# Substitutions in an antibody Fv against a STAS/SEC14 domain-containing protein

Our target was a STAS/SEC14 domain-containing protein from Alphaproteobacteria.

Target sequence: MSLHFQPIHLSDTERQILFVDGGVVAVLVRLSDAHGDEAGRWSLEAGFGRVGDPNPPTFESLDEAQAWIKGQIG

Starting Fv, numbered sequentially along each chain: VH: QVQLQQWGAGLLKPSETLSLTCAVYGGSFSGHVYSWIRQPPGKGLEWIGEITDRGYAYYNPSLKSRVTMSVDTSKNQFSLKVSSVTAADTAVYFCARLTDDNNIPDVWGKGTTVTVSS VL: QSVLTQPPSASGTPGQRVSISCSGSSSNIEYVNVWWYQQLPGTAPKLLIFGNDERPSGVPDRFSGSKSGTSASLAISGLRSEDEADYYCAAQDIYQKMVVFGTGTKVTVL

In silico complex, binder last:
């Protein structure tokens, strides 16, 4: 299982695409200051395939998000 | 080799609920992701959504309010419901299984023609 | 709803090369892999290309794919009568959070 993040360069909002073995499994977005206590955390904006939890947590870092996504994939 | 067989009612009246079922043969149901895709007559393919073997689903945003997918692991089956149908829901409906590593619909059912009368 | 744009038709004589374009956007093709289906009349789609340019087992090497920027292309070299079919590109759309398909191209062998 080969995972890597790729930033999206066309948006003012910070986003990362997570690839697993060359396929897109997730899009993460960094929460703005408007989110109060969760500002700066990462949220799962989209999940594909096995990354389909209807209520995913927010993450403090991309490393934390990656570990959680690995757990969803198995 | 894995095969998908699908069935369900083919003729509906407006406002009824479309209900289709797809069964998996020749392979494991567990550990895979499944999808429904439709094709109106003479037109292209439209993704409806996908569902994991654990029952977690997500849907085409334009259909989300009317669509429900479910799984029955004891029967190796997954299902689609589309509520409040209109003539715009007339299509061939395909079930599919996604590839394991890049989530691409690869194994397809033969399709079920659904016609919504006017 | 976002779709990928393909020419409605393409044609060639046996032995020729036919190319099919697939135009997307920064919400899909620019960032994600493209795959292609062949759909023979009255049948389900068959996976033809994945990973932009990879062929599943059993797909002849006269089918090839490429991607550049927000566009992708499928090429059929050595065109044969059995290649007469509809062809669809597909990709995940990261803003719509869905799979989007191309509008479809009917290939005719003259």
């Amino acid at each position: 299982m080969s995972l890597h993040f790729q930033p999206i360069h066309l948006s003012d909002t910070e986003r990362q695409i997570l690839f697993v073995d060359g396929g897109v499994v997730a899009v993460l977005v960094r929460l703005s200051d408007a989110h109060g206590d969760e500002a700066g955390r990462w949220s799962l904006e989209a999940g594909f395939g096995r990354v389909g939890d209807p209520n995913p947590p927010t993450f403090e870092s991309l490393d934390e998000a990656q570990a959680w996504i690995k757990g969803q994939i198995g | 080799q894995v095969q998908l067989q699908q069935w369900g009612a083919g003729l509906l009246k407006p406002s009824e609920t479309l209900s289709l079922t797809c069964a998996v043969y020749g392979g494991s149901f567990s550990g895979h992701v499944y999808s429904w895709i439709r094709q109106p007559p003479g037109k292209g393919l439209e993704w409806i959504g996908e569902i994991t073997d654990r029952g977690y689903a997500y849907y085409n945003p334009s259909l989300k309010s009317r669509v429900t997918m479910s799984v029955d692991t004891s029967k190796n089956q997954f299902s689609l419901k589309v509520s409040s149908v209109t003539a715009a829901d007339t299509a061939v409906y395909f079930c599919a299984r996604l590839t394991d590593d890049n989530n691409i619909p690869d194994v397809w059912g033969k399709g079920t023609t659904v016609t919504v009368s006017s | 709803q976002s779709v990928l744009t393909q020419p409605p038709s393409a044609s060639g004589t046996p032995g020729q090369r036919v190319s099919i374009s697939c135009s997307g956007s920064s919400s899909n093709i620019e960032y994600v892999n493209v795959w292609w289906y062949q759909q023979l009349p009255g049948t389900a789609p068959k996976l033809l290309i994945f990973g932009n340019d990879e062929r599943p087992s059993g797909v002849p090497d006269r089918f090839s794919g490429s991607k550049s920027g927000t566009s992708a292309s499928l090429a059929i070299s050595g065109l044969r009568s059995e290649d007469e079919a509809d062809y669809y590109c597909a990709a995940q759309d990261i803003y719509q959070k869905m799979v989007v398909f191309g509008t479809g191209t009917k290939v005719t062998v003259l």

Every structure and every effect on binding you will meet here was predicted by computation, and none was measured.

## Heavy-chain R54L + light-chain K97V

Against the starting Fv, our first reference, R54L+K97V tied in predicted binding. Heavy-chain Arg54 had only brushed the target, and leucine found no lasting contact. Light-chain Val97 gave up lysine's hydrogen bond to the target's Glu45 backbone but reached Phe48, perhaps an even trade.

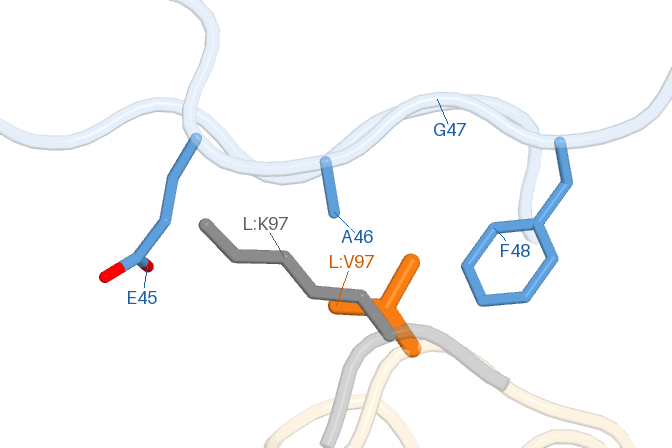
Light-chain K97V, old side chain gray and new orange, with target Glu45, Ala46 and Phe48 in blue. Throughout, dashed lines are the polar contacts of just the one model drawn; the description keeps to bonds found in a majority of the models.

## Heavy-chain V33N

V33N was flagged for a predicted loss of affinity. Valine had rested against target Gly49 and Arg50. The variant could not be placed reliably, so a need for that nonpolar contact was only an inference.

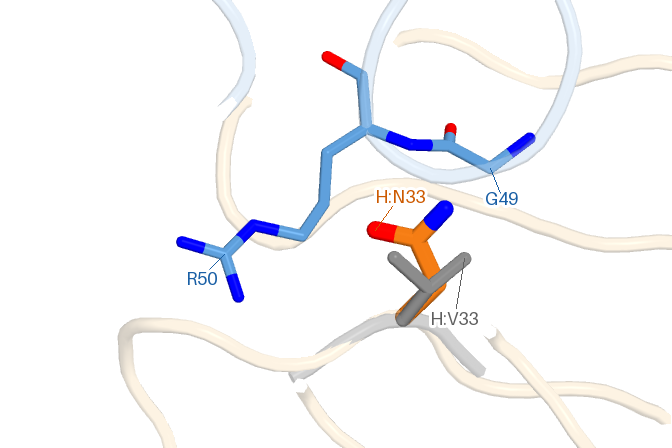
Heavy-chain V33N beside target Gly49 and Arg50.

## Heavy-chain R54H+D100S

R54H+D100S had essentially no predicted effect on binding. Histidine, like arginine, merely grazed target Arg50, and neither residue at heavy-chain position 100 held a contact, so there was apparently little to lose.

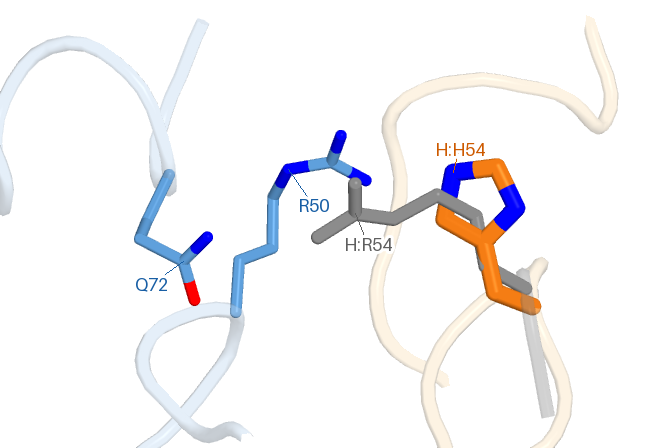
Heavy-chain R54H with target Arg50 and Gln72.

## Heavy-chain Y56R + light-chain I94V

The Y56R+I94V design was predicted to bind about as tightly as the reference. Heavy-chain Tyr56 had lain against target Gly52 and Pro54, whereas arginine touched Gly52 and Asp53 and hydrogen-bonded to the Gly52 backbone. Light-chain Val94 kept target Ile17 and Val27 and exchanged Ile8 for Val24, while light-chain Lys97 lost its bond to target Glu45.

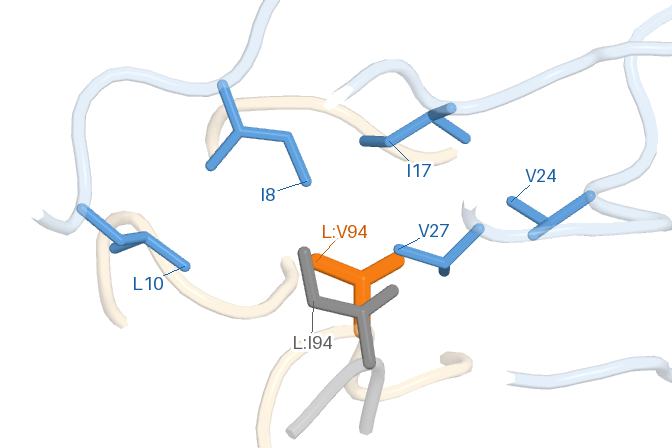
Light-chain I94V among target Ile8, Ile17, Val24 and Val27.

## Light-chain I94V

On its own, I94V left predicted binding much the same. Valine retained target Ile8, Ile17 and Val27 and added Val24, although light-chain Lys97 again lost its hydrogen bond. This hydrophobic patch seemed to accept either branched side chain.

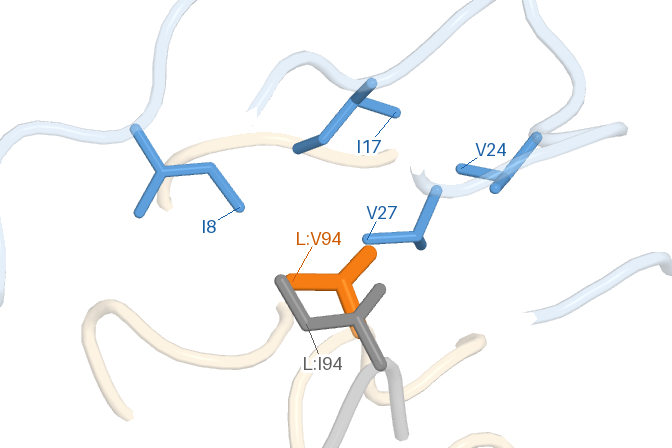
Light-chain I94V with target Ile8, Ile17, Val24 and Val27.

## Heavy-chain N103G

N103G appeared unfavorable to modelled binding. Asparagine had leaned on target Gly49. Glycine may have removed that support or loosened the loop, but there was no dependable structure to tell us.

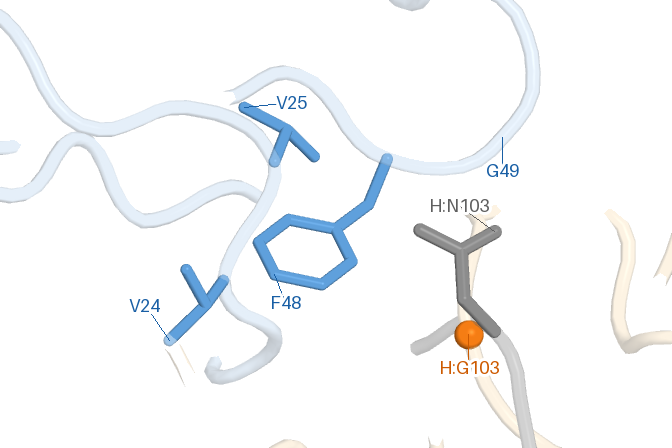
Heavy-chain N103G near target Val24, Phe48 and Gly49.

## Heavy-chain T52N+D101R

T52N+D101R held a large predicted advantage over the starting Fv and became the reference. Both original residues had scarcely reached the target. Now Asn52 hydrogen-bonded to the target's Gly49 backbone and touched Arg50, while Arg101 formed a salt bridge with target Asp21 and lay against Met1, Val20 and Ile73. Heavy-chain Arg54 and Asn102 gained contacts too.

Turning a negative charge positive beside an aspartate made chemical sense, but neither substitution was tried alone, so the credit belonged to the pair.

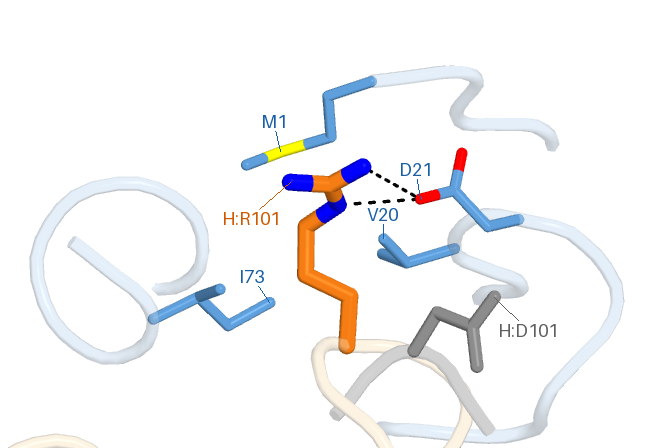
Heavy-chain D101R with target Met1, Val20, Asp21 and Ile73.

## Heavy-chain R101F+N103R

For R101F+N103R, the prediction was a loss of affinity. Phe101 still touched target Met1 and Asp21 but could not form the salt bridge. Arg103 gained a hydrogen bond to the target's Val24 backbone, where asparagine had made only glancing contact. That gain may not have repaid the missing charge pair.

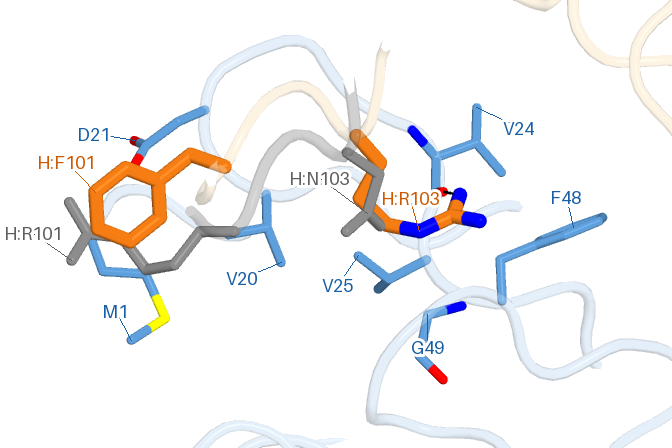
Heavy-chain R101F+N103R with target Met1, Asp21, Val24 and Phe48.

## Heavy-chain N52W + light-chain D93W

N52W+D93W was computed to be strongly unfavorable. Heavy-chain Trp52 stayed against target Arg50 but lost the bond to Gly49, and heavy-chain Asp53 lost its salt bridge to that arginine. Light-chain position 93 only skimmed target Phe48 before and after. The contacts thus suggested a disturbed heavy-chain loop, without clearing D93W.

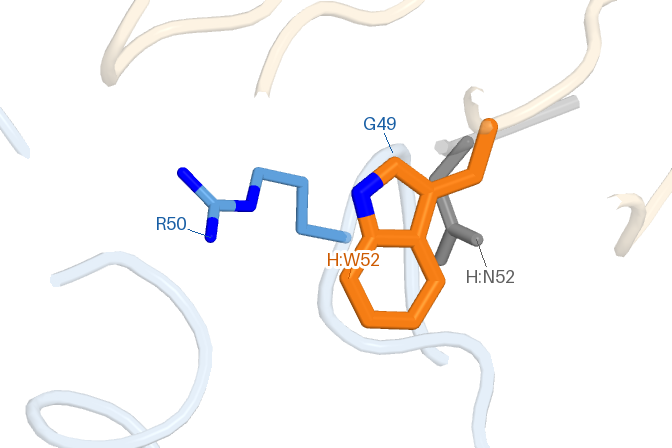
Heavy-chain N52W beside target Gly49 and Arg50.

## Heavy-chain V33D+N52D

The V33D+N52D design was expected to bind less tightly than the reference. You might think two acids would suit target Arg50, yet neither formed a salt bridge. Asp33 bonded to its backbone in place of valine's packing, and Asp52 lost the hydrogen bond to target Gly49. Crowding acids near heavy-chain Glu50 and Asp53 may also have been costly.

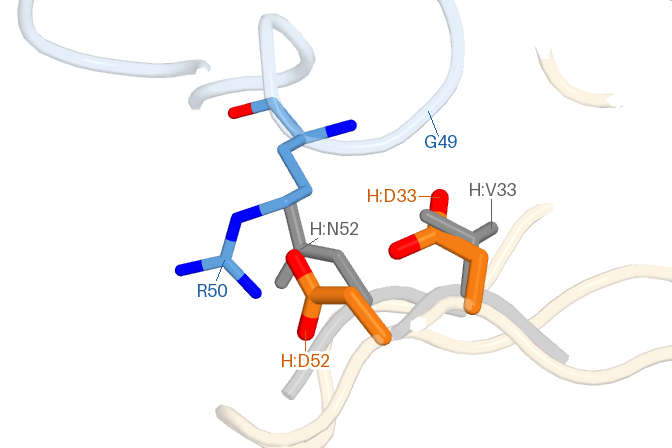
Heavy-chain V33D+N52D with target Gly49 and Arg50.

## Heavy-chain E50R

E50R made predicted binding much weaker. Glutamate had hydrogen-bonded to the target's Gly49 backbone, whereas arginine went to Gly47 and Phe48. Heavy-chain Asn52 also lost its bond to target Gly49, and heavy-chain Tyr56 lost packing, suggesting that the longer, oppositely charged side chain unsettled its neighbors.

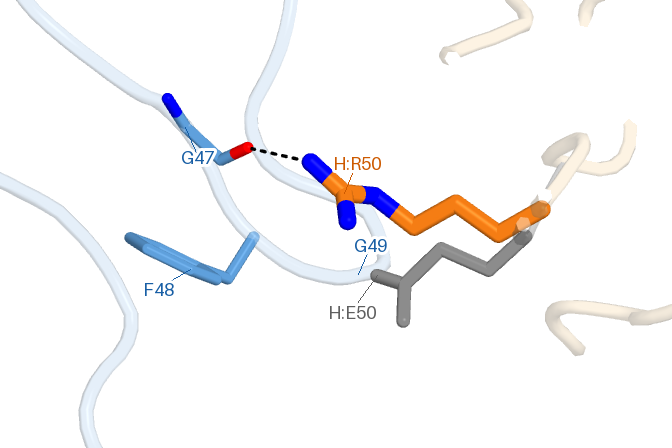
Heavy-chain E50R with target Gly47, Phe48 and Gly49.

## Heavy-chain V33W+R54F

Placed in the reference, V33W+R54F looked highly unfavorable to modelled binding. Val33 had sat against target Gly49 and Arg50, and Arg54 by now hydrogen-bonded to target Gln72 and the backbones of Arg50 and Gly52. Crowding and lost bonds were plausible causes, but the variant's placement was too uncertain to check.

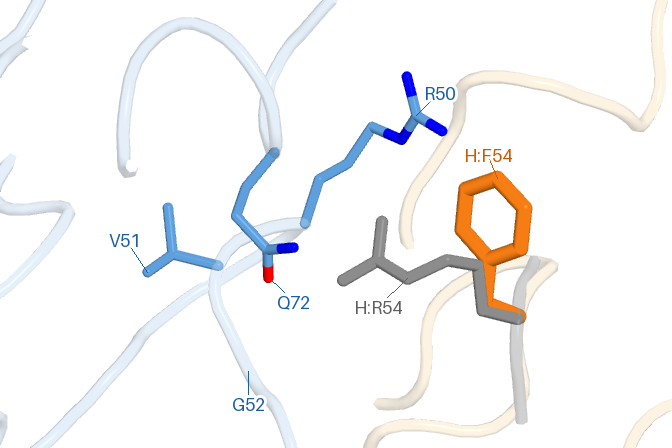
Heavy-chain R54F, laid onto the reference's pose, with target Arg50, Gly52 and Gln72.

## Light-chain Y95I

Y95I beat the reference in predicted binding and was carried forward. Tyrosine and isoleucine both touched target Leu10, and light-chain Gln92 regained contact with target Phe48. A compact aliphatic residue may have fitted better, though the contacts explained little.

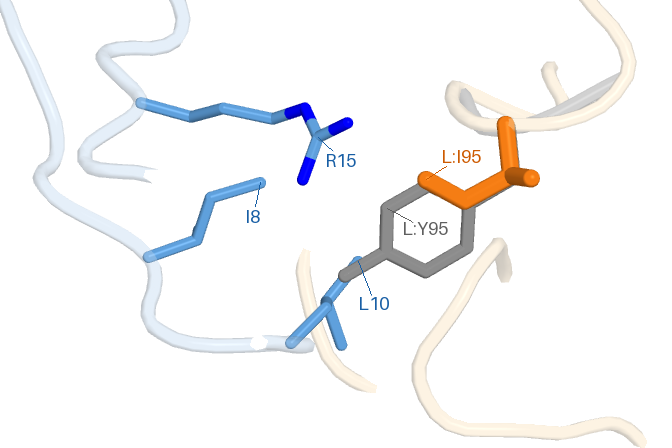
Light-chain Y95I with target Ile8, Leu10 and Arg15.

## Heavy-chain Y56T + light-chain Y31K

Y56T+Y31K came with a predicted drop in affinity. Heavy-chain Thr56 kept target Gly52 but lost Asp53 and Pro54, and light-chain Lys31 kept target Ile8 but lost Ile17. The broad rings probably covered these surfaces better, though we could not separate the two effects.

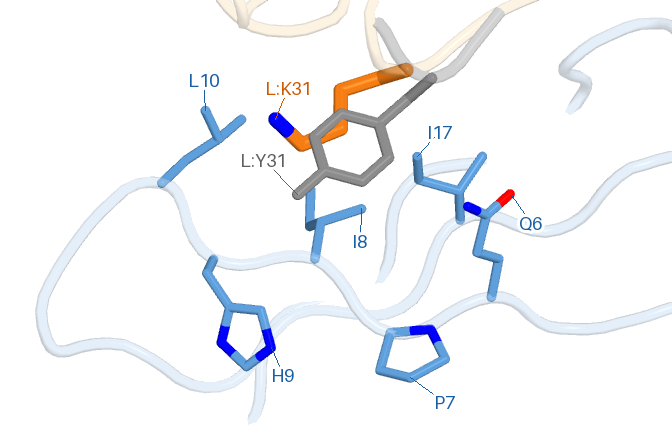
Light-chain Y31K with target Gln6, Ile8, Leu10 and Ile17.

## Heavy-chain N102S

N102S was unfavorable in the prediction. Serine preserved the hydrogen bond to the target's Asp21 backbone but lost asparagine's packing against that residue, so the bond was apparently only part of what Asn102 supplied.

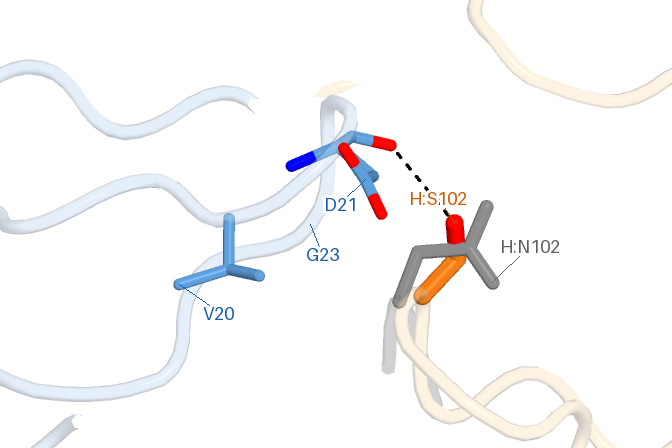
Heavy-chain N102S near target Val20, Asp21 and Gly23.

## Heavy-chain Y58L + light-chain K97I

The Y58L+K97I design was predicted to bind more tightly and became the reference. Heavy-chain Leu58 gave up tyrosine's hydrogen bonds to the target's Gly47 and Val51 backbones, keeping only Phe48. Light-chain Ile97 lost the bond to target Glu45, kept Ala46 and added Phe48. Elsewhere, heavy-chain Asn52 gained a bond to the target's Gly52 backbone. Together, nonpolar packing and these adjustments may have outweighed the lost bonds.

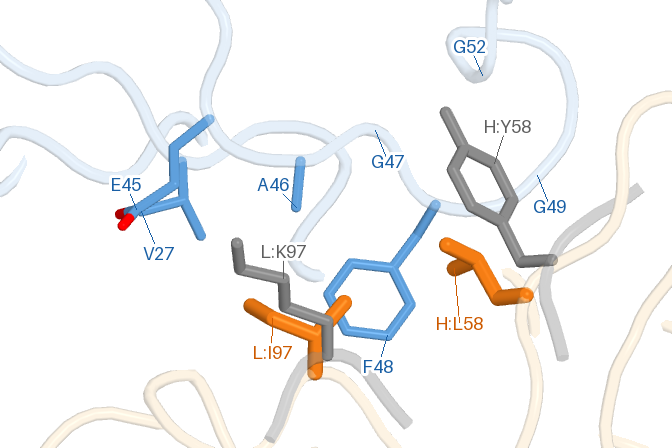
Heavy-chain Y58L and light-chain K97I with target Glu45, Ala46, Gly47 and Phe48.

## Heavy-chain T52N+Y58L+D101R + light-chain Y95I+K97I

That last reference, carrying these five substitutions, was the best design overall, with predicted binding far better than at the start.

Its sequence: VH: QVQLQQWGAGLLKPSETLSLTCAVYGGSFSGHVYSWIRQPPGKGLEWIGEINDRGYALYNPSLKSRVTMSVDTSKNQFSLKVSSVTAADTAVYFCARLTDRNNIPDVWGKGTTVTVSS VL: QSVLTQPPSASGTPGQRVSISCSGSSSNIEYVNVWWYQQLPGTAPKLLIFGNDERPSGVPDRFSGSKSGTSASLAISGLRSEDEADYYCAAQDIIQIMVVFGTGTKVTVL

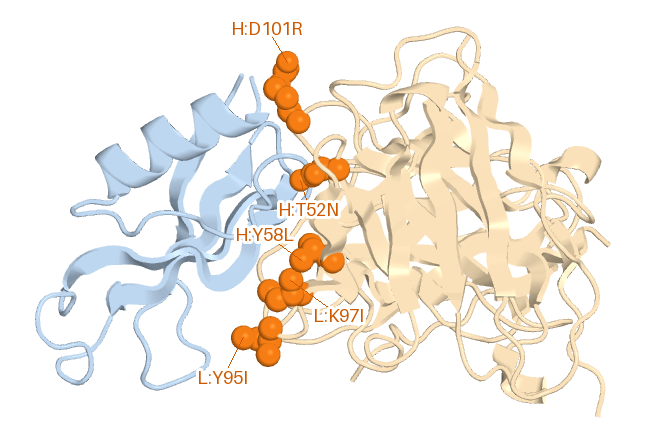
The final complex, target pale blue and Fv pale orange, with side chains changed from the start as orange spheres.

So what did this target want? Along its Gly49 to Pro54 loop, the predictions favored backbone hydrogen bonds from heavy-chain Glu50, Asn52 and Arg54, flanked by compact Val33 and broad Tyr56, with heavy-chain Asp53 pairing with target Arg50. At target Asp21, they favored the positive charge of heavy-chain Arg101 and the amide of Asn102.

On the nonpolar surfaces, they favored aliphatic side chains: heavy-chain Leu58 with light-chain Ile97 at target Phe48, light-chain Ile95 at target Leu10, and isoleucine or valine at light-chain position 94. The ring of light-chain Tyr31 covered target Ile8.

The changes to avoid, by these predictions, were reversing the charge of heavy-chain Glu50, shrinking heavy-chain Asn102 or Asn103, and making heavy-chain Val33 polar. Bulky aromatics or acids at heavy-chain positions 33 and 52 also fared poorly, though that evidence came only from paired substitutions.